Recognition of a Parcubacteria protein tyrosine phosphatase by a minibinder

The binder covered a surface formed by the phosphatase's two ends and the loops between them, where exposed aromatic rings lay beside several arginines. The binder was a helical protein of 76 residues. All structures and binding outcomes here came from calculation, and none from experiment.

Target sequence: MPIPDEVLLTQPWLSHILPFLYVGNHQAALDFDLLRNRRIKRMITLMQTDDASIDAVCRQLGISRKQFLIPDGWFEDREGIVCSLLHWIHEGRQAKEAVLVHCVASISRSPALILAYCVWSGMPIEEAMRLIGIHEPAAPVPRTLESFLKCIDCKLPPGYREWFHYRRFGY

Starting binder: QKPAPPEVVEMAKEAFDFADDNGVGPDDPEFQKMLEELMKAAKKYPYLFNRVKMGLIRQFGVGDKFLQELEEKAKQ

Computed backbone of the complex, before any changes:
């Protein structure tokens, strides 16, 4: 059963994907108590435009924040930013620091980066898809996921469009 | 609610795959035409109709005004 779009746009929403790793929406990134209670130490913002309010919350809580200003959909990563972010997520894992990856609605960009991290770190892509599926809204647009996977020399898995259609339409 | 017929479900998949494959959004004339035809076919299947509207919001960030205009065009 899909979560209403109004919830994803107006209320904090996040899912615990791995012991150290969360996926969430824009409102979760602004929620001081949520971030503090989850002991978030690192945050990655994947939005087309920055929001200085997130930076203010992060400064108050001592959260280190990185961002990659990208649209949902296809992008080119000529500077290797995706791989830099994957290494940074992994540093958080090794330091036992909780990491939040978020975008606007937590549907496409942030789940796509988490899928890329899981695969890059050695997880089979099918297992990574099951894991991100814990986050009910997750349905990365195929070109968005392709853009992230290209950075790690990986292609969309067979059957990805069928999985995407099912999550989008229920068919 | 009754499930939509396979041909209407395929219209939804094709429209959204077209937008994704071509990097276009709701301002693209061909995508708009596909959406109008899809909404006309889907309007008597409330589950699919609502999932299409959700998809437009989630993928393109369309507002209530856009959705209302699209629904009005689908009545013809």
């Amino acid at each position: 059963m899909p979560i209403p779009d109004e919830v994803l746009l107006t209320q904090p929403w996040l899912s615990h994907i791995l012991p150290f790793l969360y996926v969430g929406n824009h409102q979760a990134a602004l929620d001081f108590d949520l971030l503090r209670n989850r002991r978030i130490k690192r945050m990655i913002t994947l939005m087309q435009t920055d929001d200085a309010s997130i930076d203010a919350v992060c400064r108050q809580l001592g959260i280190s924040r990185k961002q990659f200003l990208i649209p949902d959909g296809w992008f080119e990563d000529r500077e290797g930013i995706v791989c830099s972010l994957l290494h940074w997520i992994h540093e958080g894992r090794q330091a036992k620091e909780a990491v939040l990856v978020h975008c606007v609605a937590s549907i496409s960009r942030s789940p796509a980066l988490i899928l890329a991290y899981c695969v890059w770190s050695g997880m089979p892509i099918e297992e990574a898809m099951r894991l991100i599926g814990i986050h009910e809204p997750a349905a990365p647009v195929p070109r968005t996921l392709e853009s992230f996977l290209k950075c790690i020399d990986c292609k969309l898995p067979p059957g990805y469009r069928e999985w995407f259609h099912y999550r989008r339409f229920g068919y | 609610q009754k499930p939509a017929p396979p041909e209407v479900v395929e219209m939804a998949k094709e429209a959204f795959d077209f937008a994704d494959d071509n990097g276009v959004g709701p301002d693209d004339p061909e995508f708009q035409k596909m959406l109008e035809e899809l909404m006309k076919a889907a309007k008597k299947y409330p589950y699919l109709f609502n999932r299409v509207k959700m998809g437009l919001i989630r993928q393109f960030g369309v507002g209530d005004k856009f959705l209302q205009e699209l629904e009005e065009k689908a009545k013809q």

The binder's first and third helices flanked the target's Phe169 and Tyr171. The first also presented aspartates to target Arg161, while the third reached target Asp5. Each candidate was made from, and compared with, the best design so far, called the reference.

With proline in place of Ala12 and alanine in place of Arg51, binding was predicted to go down sharply. Both original residues had rested against target Phe169, and Arg51 had also hydrogen-bonded to the backbone of target Arg167 and Arg168. The candidate had no reliable placement on the target. Either a proline-distorted helix or the loss of those bonds could have been responsible.

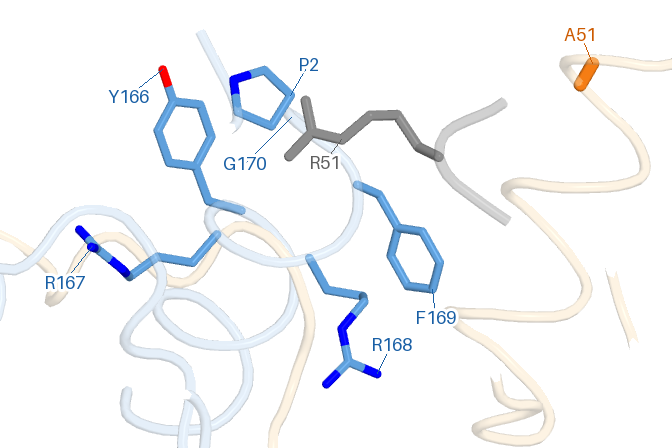
Alanine in place of Arg51, overlaid on the earlier pose near target Arg167, Arg168 and Phe169, with the old side chain gray, the new one orange and target residues blue. Only one of the repeated predictions is pictured each time, with dashes for its possible hydrogen bonds; a bond that most other predictions lack is treated as absent in the text.

A candidate with threonine in place of Asp17, tyrosine in place of Asp21 and tryptophan in place of Met54 had far lower predicted affinity. It gave up two salt bridges to target Arg161 and put a bulky ring where methionine had met target Pro2. No dependable complex emerged to tell these effects apart.

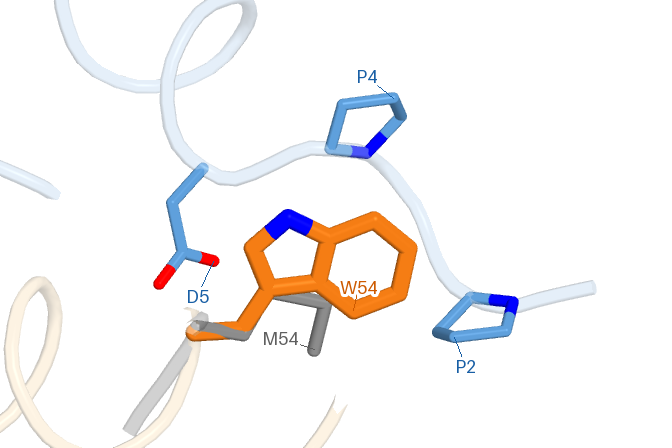
Tryptophan in place of Met54, near target Pro2, Pro4 and Asp5.

Arginine in place of Lys13 seemed, in the model, to diminish affinity greatly. The lysine had lain against target His165 and Phe169 and hydrogen-bonded to the backbone of Tyr171. Arginine kept the charge, so its broader, strongly hydrated tip may have fitted poorly, although the pose was too uncertain to show this.

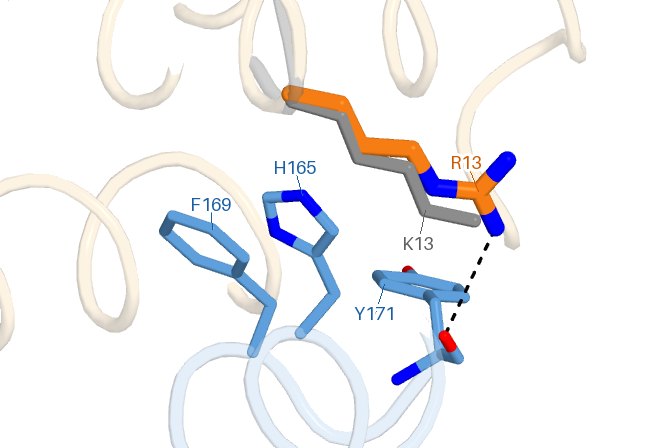
Arginine in place of Lys13, beside target His165, Phe169 and Tyr171.

What leucine in place of Phe16 did was reduce predicted binding severely, leaving no trustworthy pose. The binder's ring had packed against target Phe169. Leucine is also hydrophobic, which suggested that the size or flat face of the ring mattered.

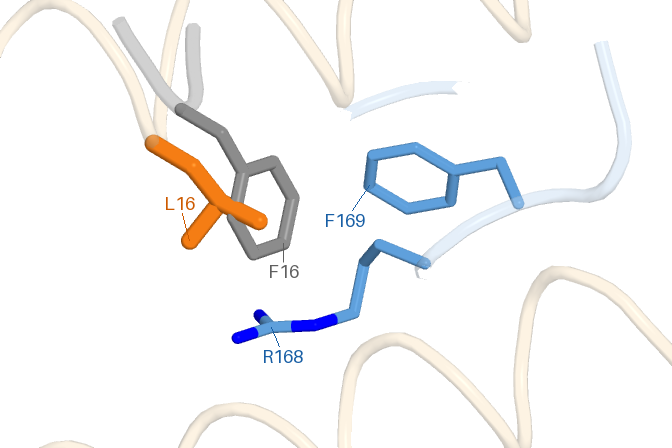
Leucine in place of Phe16, beside target Arg168 and Phe169.

For the candidate with phenylalanine in place of Tyr47, tyrosine in place of Leu48 and aspartate in place of Gly55, predicted affinity fell steeply. Tyr47 and Leu48 had both contacted target Tyr171, Leu48 also met Phe169, and Gly55 had grazed target Arg168. Crowding around the target's rings was plausible, but without a settled pose no single mutation could be blamed.

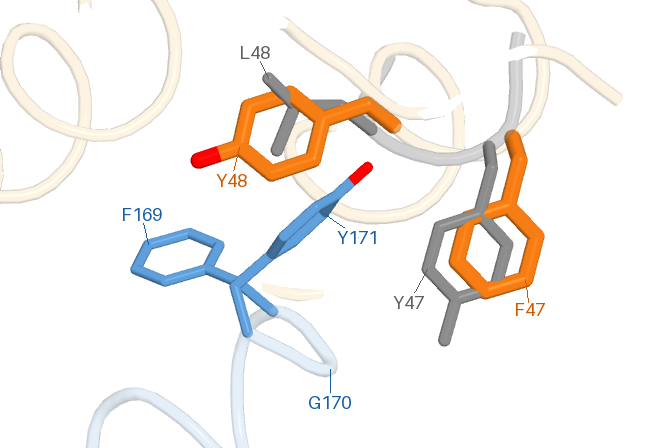
Phenylalanine in place of Tyr47 and tyrosine in place of Leu48, overlaid on the earlier pose near target Phe169 and Tyr171.

When tyrosine was put in place of Arg58, predicted binding went up greatly. The arginine had formed a salt bridge with target Asp5, bonded to the backbone of Ile3 and touched Ile107. Tyrosine instead hydrogen-bonded to the Asp5 backbone and nestled against target Leu8, Leu9, Ala105 and Ile107. Covering this nonpolar patch apparently outweighed the lost charge pair and the loss of nearby packing on target Pro2 and Asp5. This candidate became the reference.

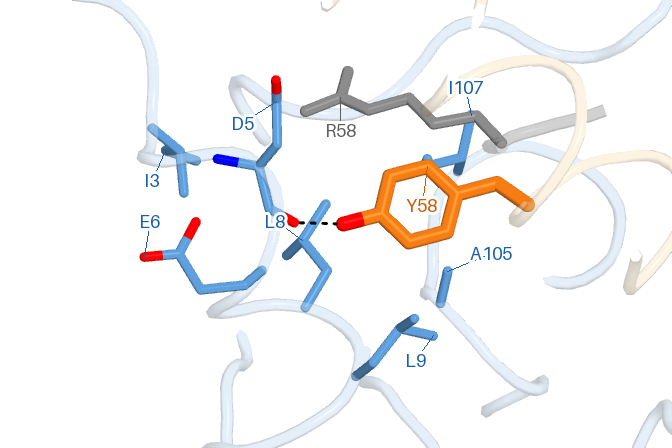
Tyrosine in place of Arg58, among target Asp5, Leu8, Leu9, Ala105 and Ile107.

Glutamine in place of Phe16, methionine in place of Val52 and histidine in place of Tyr58 together gave far lower computed affinity and no convincing complex. Val52 had only brushed target Phe169. The other two mutations put smaller, more polar groups against Phe169 and the target's leucine patch, a likely cost, though none was tested alone.

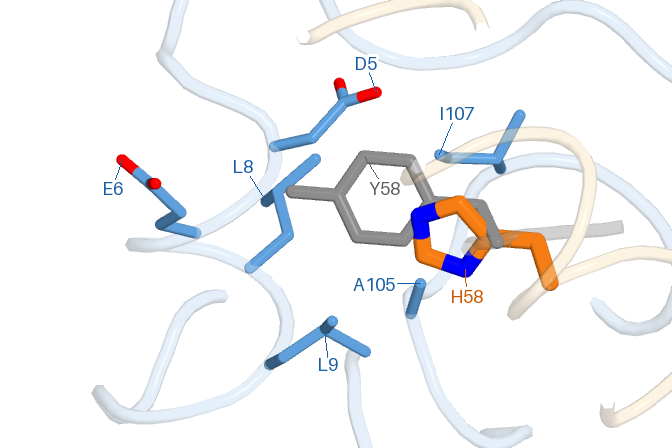
Histidine in place of Tyr58, near target Asp5, Leu8, Leu9 and Ile107.

Phenylalanine in place of Lys13, aspartate in place of Glu36 and lysine in place of Arg51 appeared to enhance modelled affinity. The new ring packed against target Tyr171 as well as His165 and Phe169, extending the aromatic cluster. Lys51 stayed on Phe169 but lacked the arginine's backbone hydrogen bonds, and position 36 made no lasting target contact. All three mutations passed into the reference.

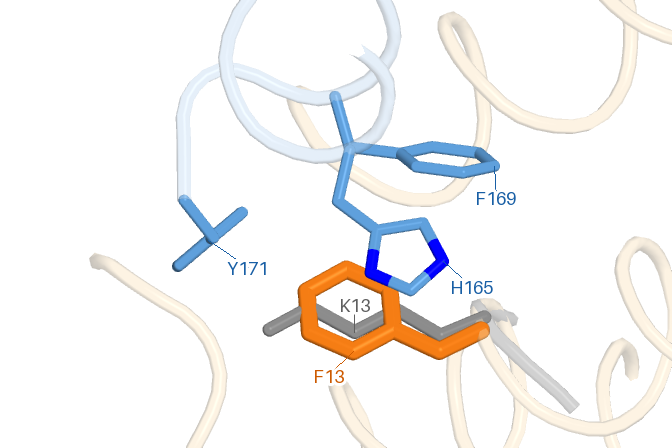
Phenylalanine in place of Lys13, beside target His165, Phe169 and Tyr171.

The effect of leucine in place of Asp17 was to reduce predicted binding drastically, with no secure pose remaining. The aspartate had paired with target Arg161 and hydrogen-bonded to His165. Leucine is similar in shape but can do neither, so the site probably needed the carboxylate.

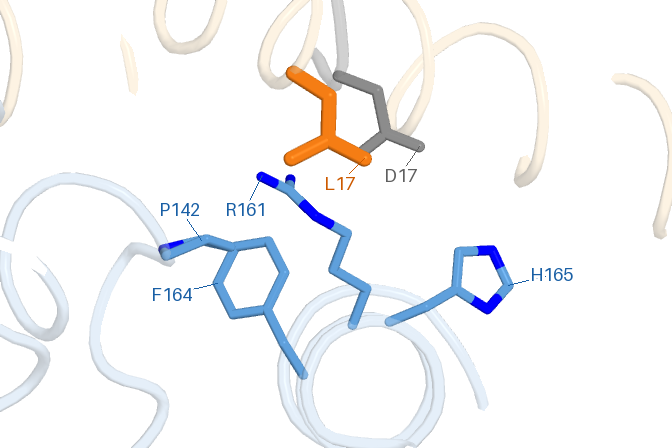
Leucine in place of Asp17, near target Arg161 and His165.

With lysine back in place of Phe13, predicted affinity fell. Lysine touched the same three target rings and regained its bond to the Tyr171 backbone, but binder Leu48 lost contact with Tyr171. This reversal isolated the benefit of phenylalanine, whose rigid face presumably organized the cluster better than a flexible chain.

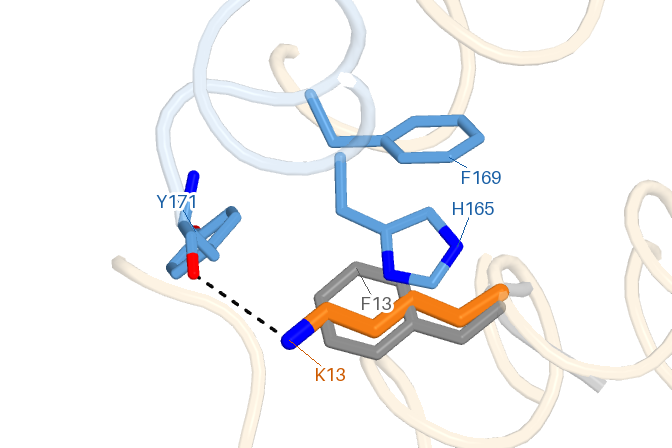
Lysine in place of Phe13, beside target His165, Phe169 and Tyr171.

Once valine was put in place of Ala12 and phenylalanine in place of Asp20, binding was expected to go down heavily. Ala12 had sat against target Phe169, while Asp20 had lain along target Val141, Pro142 and Arg143, bonding to the Arg143 backbone. Both replacements added bulk that may not have fitted, but the candidate could not be placed reliably.

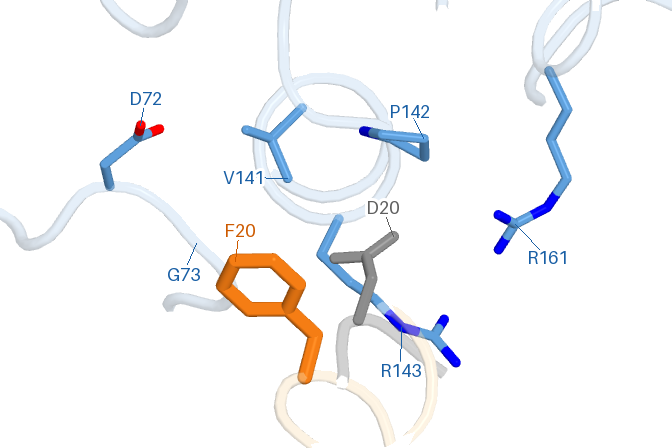
Phenylalanine in place of Asp20, near target Val141, Pro142 and Arg143.

A candidate with alanine in place of Val9 and glycine in place of Val52 had much lower predicted affinity and an unresolved pose. Val9 had packed against target Tyr171, and Val52 lay at the edge of Phe169. Trimming both may have loosened the packing, and glycine could also have weakened the third helix.

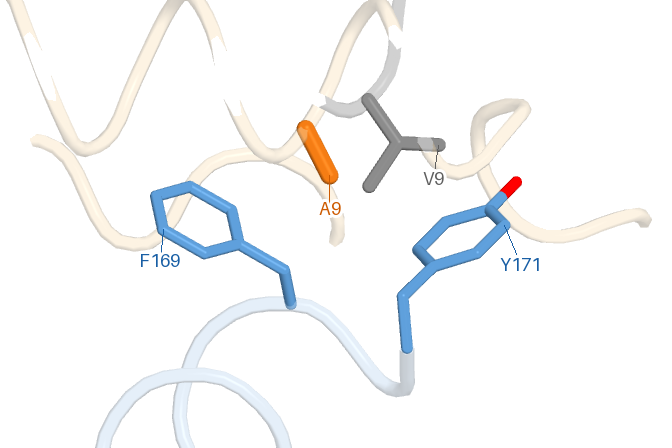
Alanine in place of Val9, overlaid on the earlier pose near target Phe169 and Tyr171.

Asparagine in place of Asp28 and serine in place of Gly55 seemed to enhance computed affinity, and both joined the reference. Position 28 had no persistent target contact, and serine only skimmed target Arg168 and Phe169. The clearer changes lay elsewhere: binder Asp20 left target Arg143 for a salt bridge with Arg168, Phe16 gained packing on Arg168, and Tyr58 bonded to the backbone of target Leu8. A small shift of the interface may have explained the gain, though neither mutation could be credited alone.

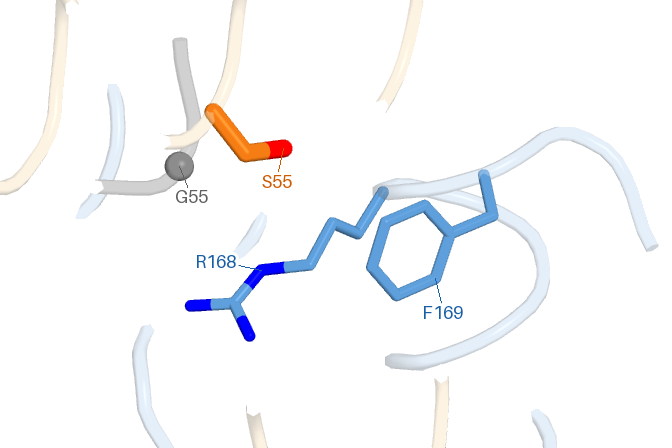
Serine in place of Gly55, beside target Arg168 and Phe169.

What alanine in place of Pro3 did was reduce predicted binding. Either residue only just reached target Tyr171, so direct contact explained little. However, the new interactions with target Arg168 and the Leu8 backbone disappeared, and binder Asp20 returned to target Arg143. The rigid proline may have helped to set the binder's position.

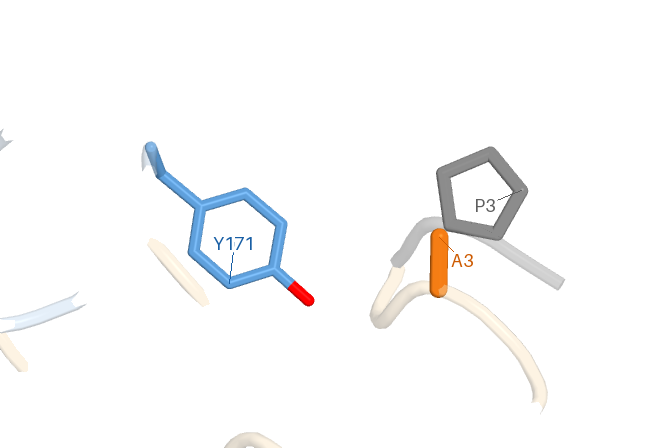
Alanine in place of Pro3, near target Tyr171.

For isoleucine in place of Val9 combined with leucine in place of Asp17, predicted affinity dropped sharply, and no credible pose was found. Losing the aspartate's bonds to target Arg161 and His165 had already been costly alone, so little could be learned about isoleucine beside target Tyr171.

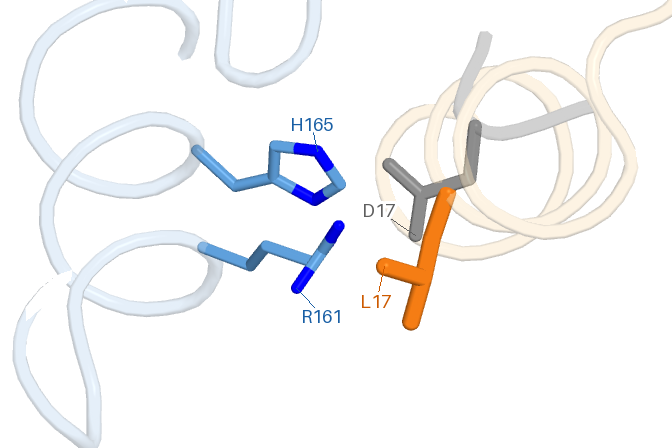
Leucine in place of Asp17, facing target Arg161 and His165.

With arginine in place of both Gln32 and Met34, predicted binding went down. Neither position, both in the second helix, held a steady target contact before or after. Even so, binder Phe16 and Asp20 lost their hold on target Arg168, and Ala12 left target Phe169. The contacts did not reveal how the effect was transmitted.

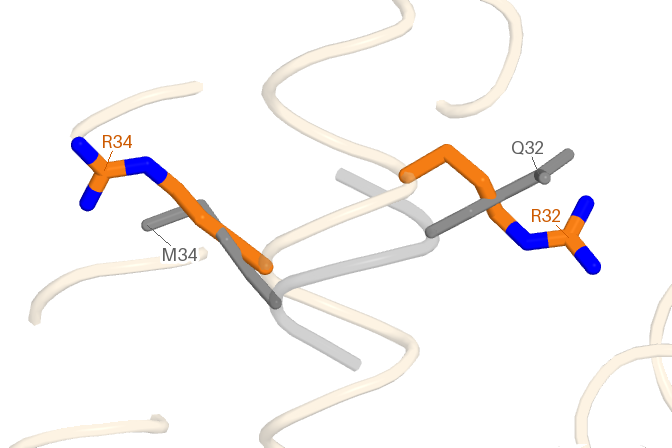
Arginines in place of Gln32 and Met34, with no target residue close enough to be drawn.

The best design overall carried Phe13, Asn28, Asp36, Lys51, Ser55 and Tyr58. It had a confidently modelled interface and was predicted to bind far better than the starting binder.

Final binder: QKPAPPEVVEMAFEAFDFADDNGVGPDNPEFQKMLDELMKAAKKYPYLFNKVKMSLIYQFGVGDKFLQELEEKAKQ

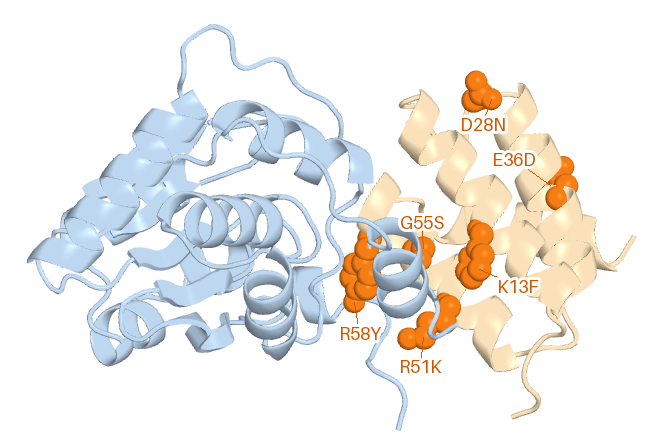
The final complex, with the target pale blue, the binder pale orange and side chains that differ from the start as orange spheres.

The predictions favored three features on this target. The first was close packing around its Phe169 and Tyr171, with phenylalanines at binder positions 13 and 16, flanked by Val9, Ala12, Tyr47 and Leu48, which were varied only in combinations. The second was tyrosine at binder position 58, covering target Leu8, Leu9 and Ile107 while hydrogen-bonding to the backbone. The third was an acidic edge, with binder Asp17 meeting target Arg161 and His165, supported by Asp21 at Arg161 and Asp20 at Arg168.

The predictions disfavored basic side chains at binder positions 13 and 58, and leucine at 16 or 17. They also argued for keeping Pro3 and for caution with the second helix, since mutations with little or no target contact still lowered modelled affinity.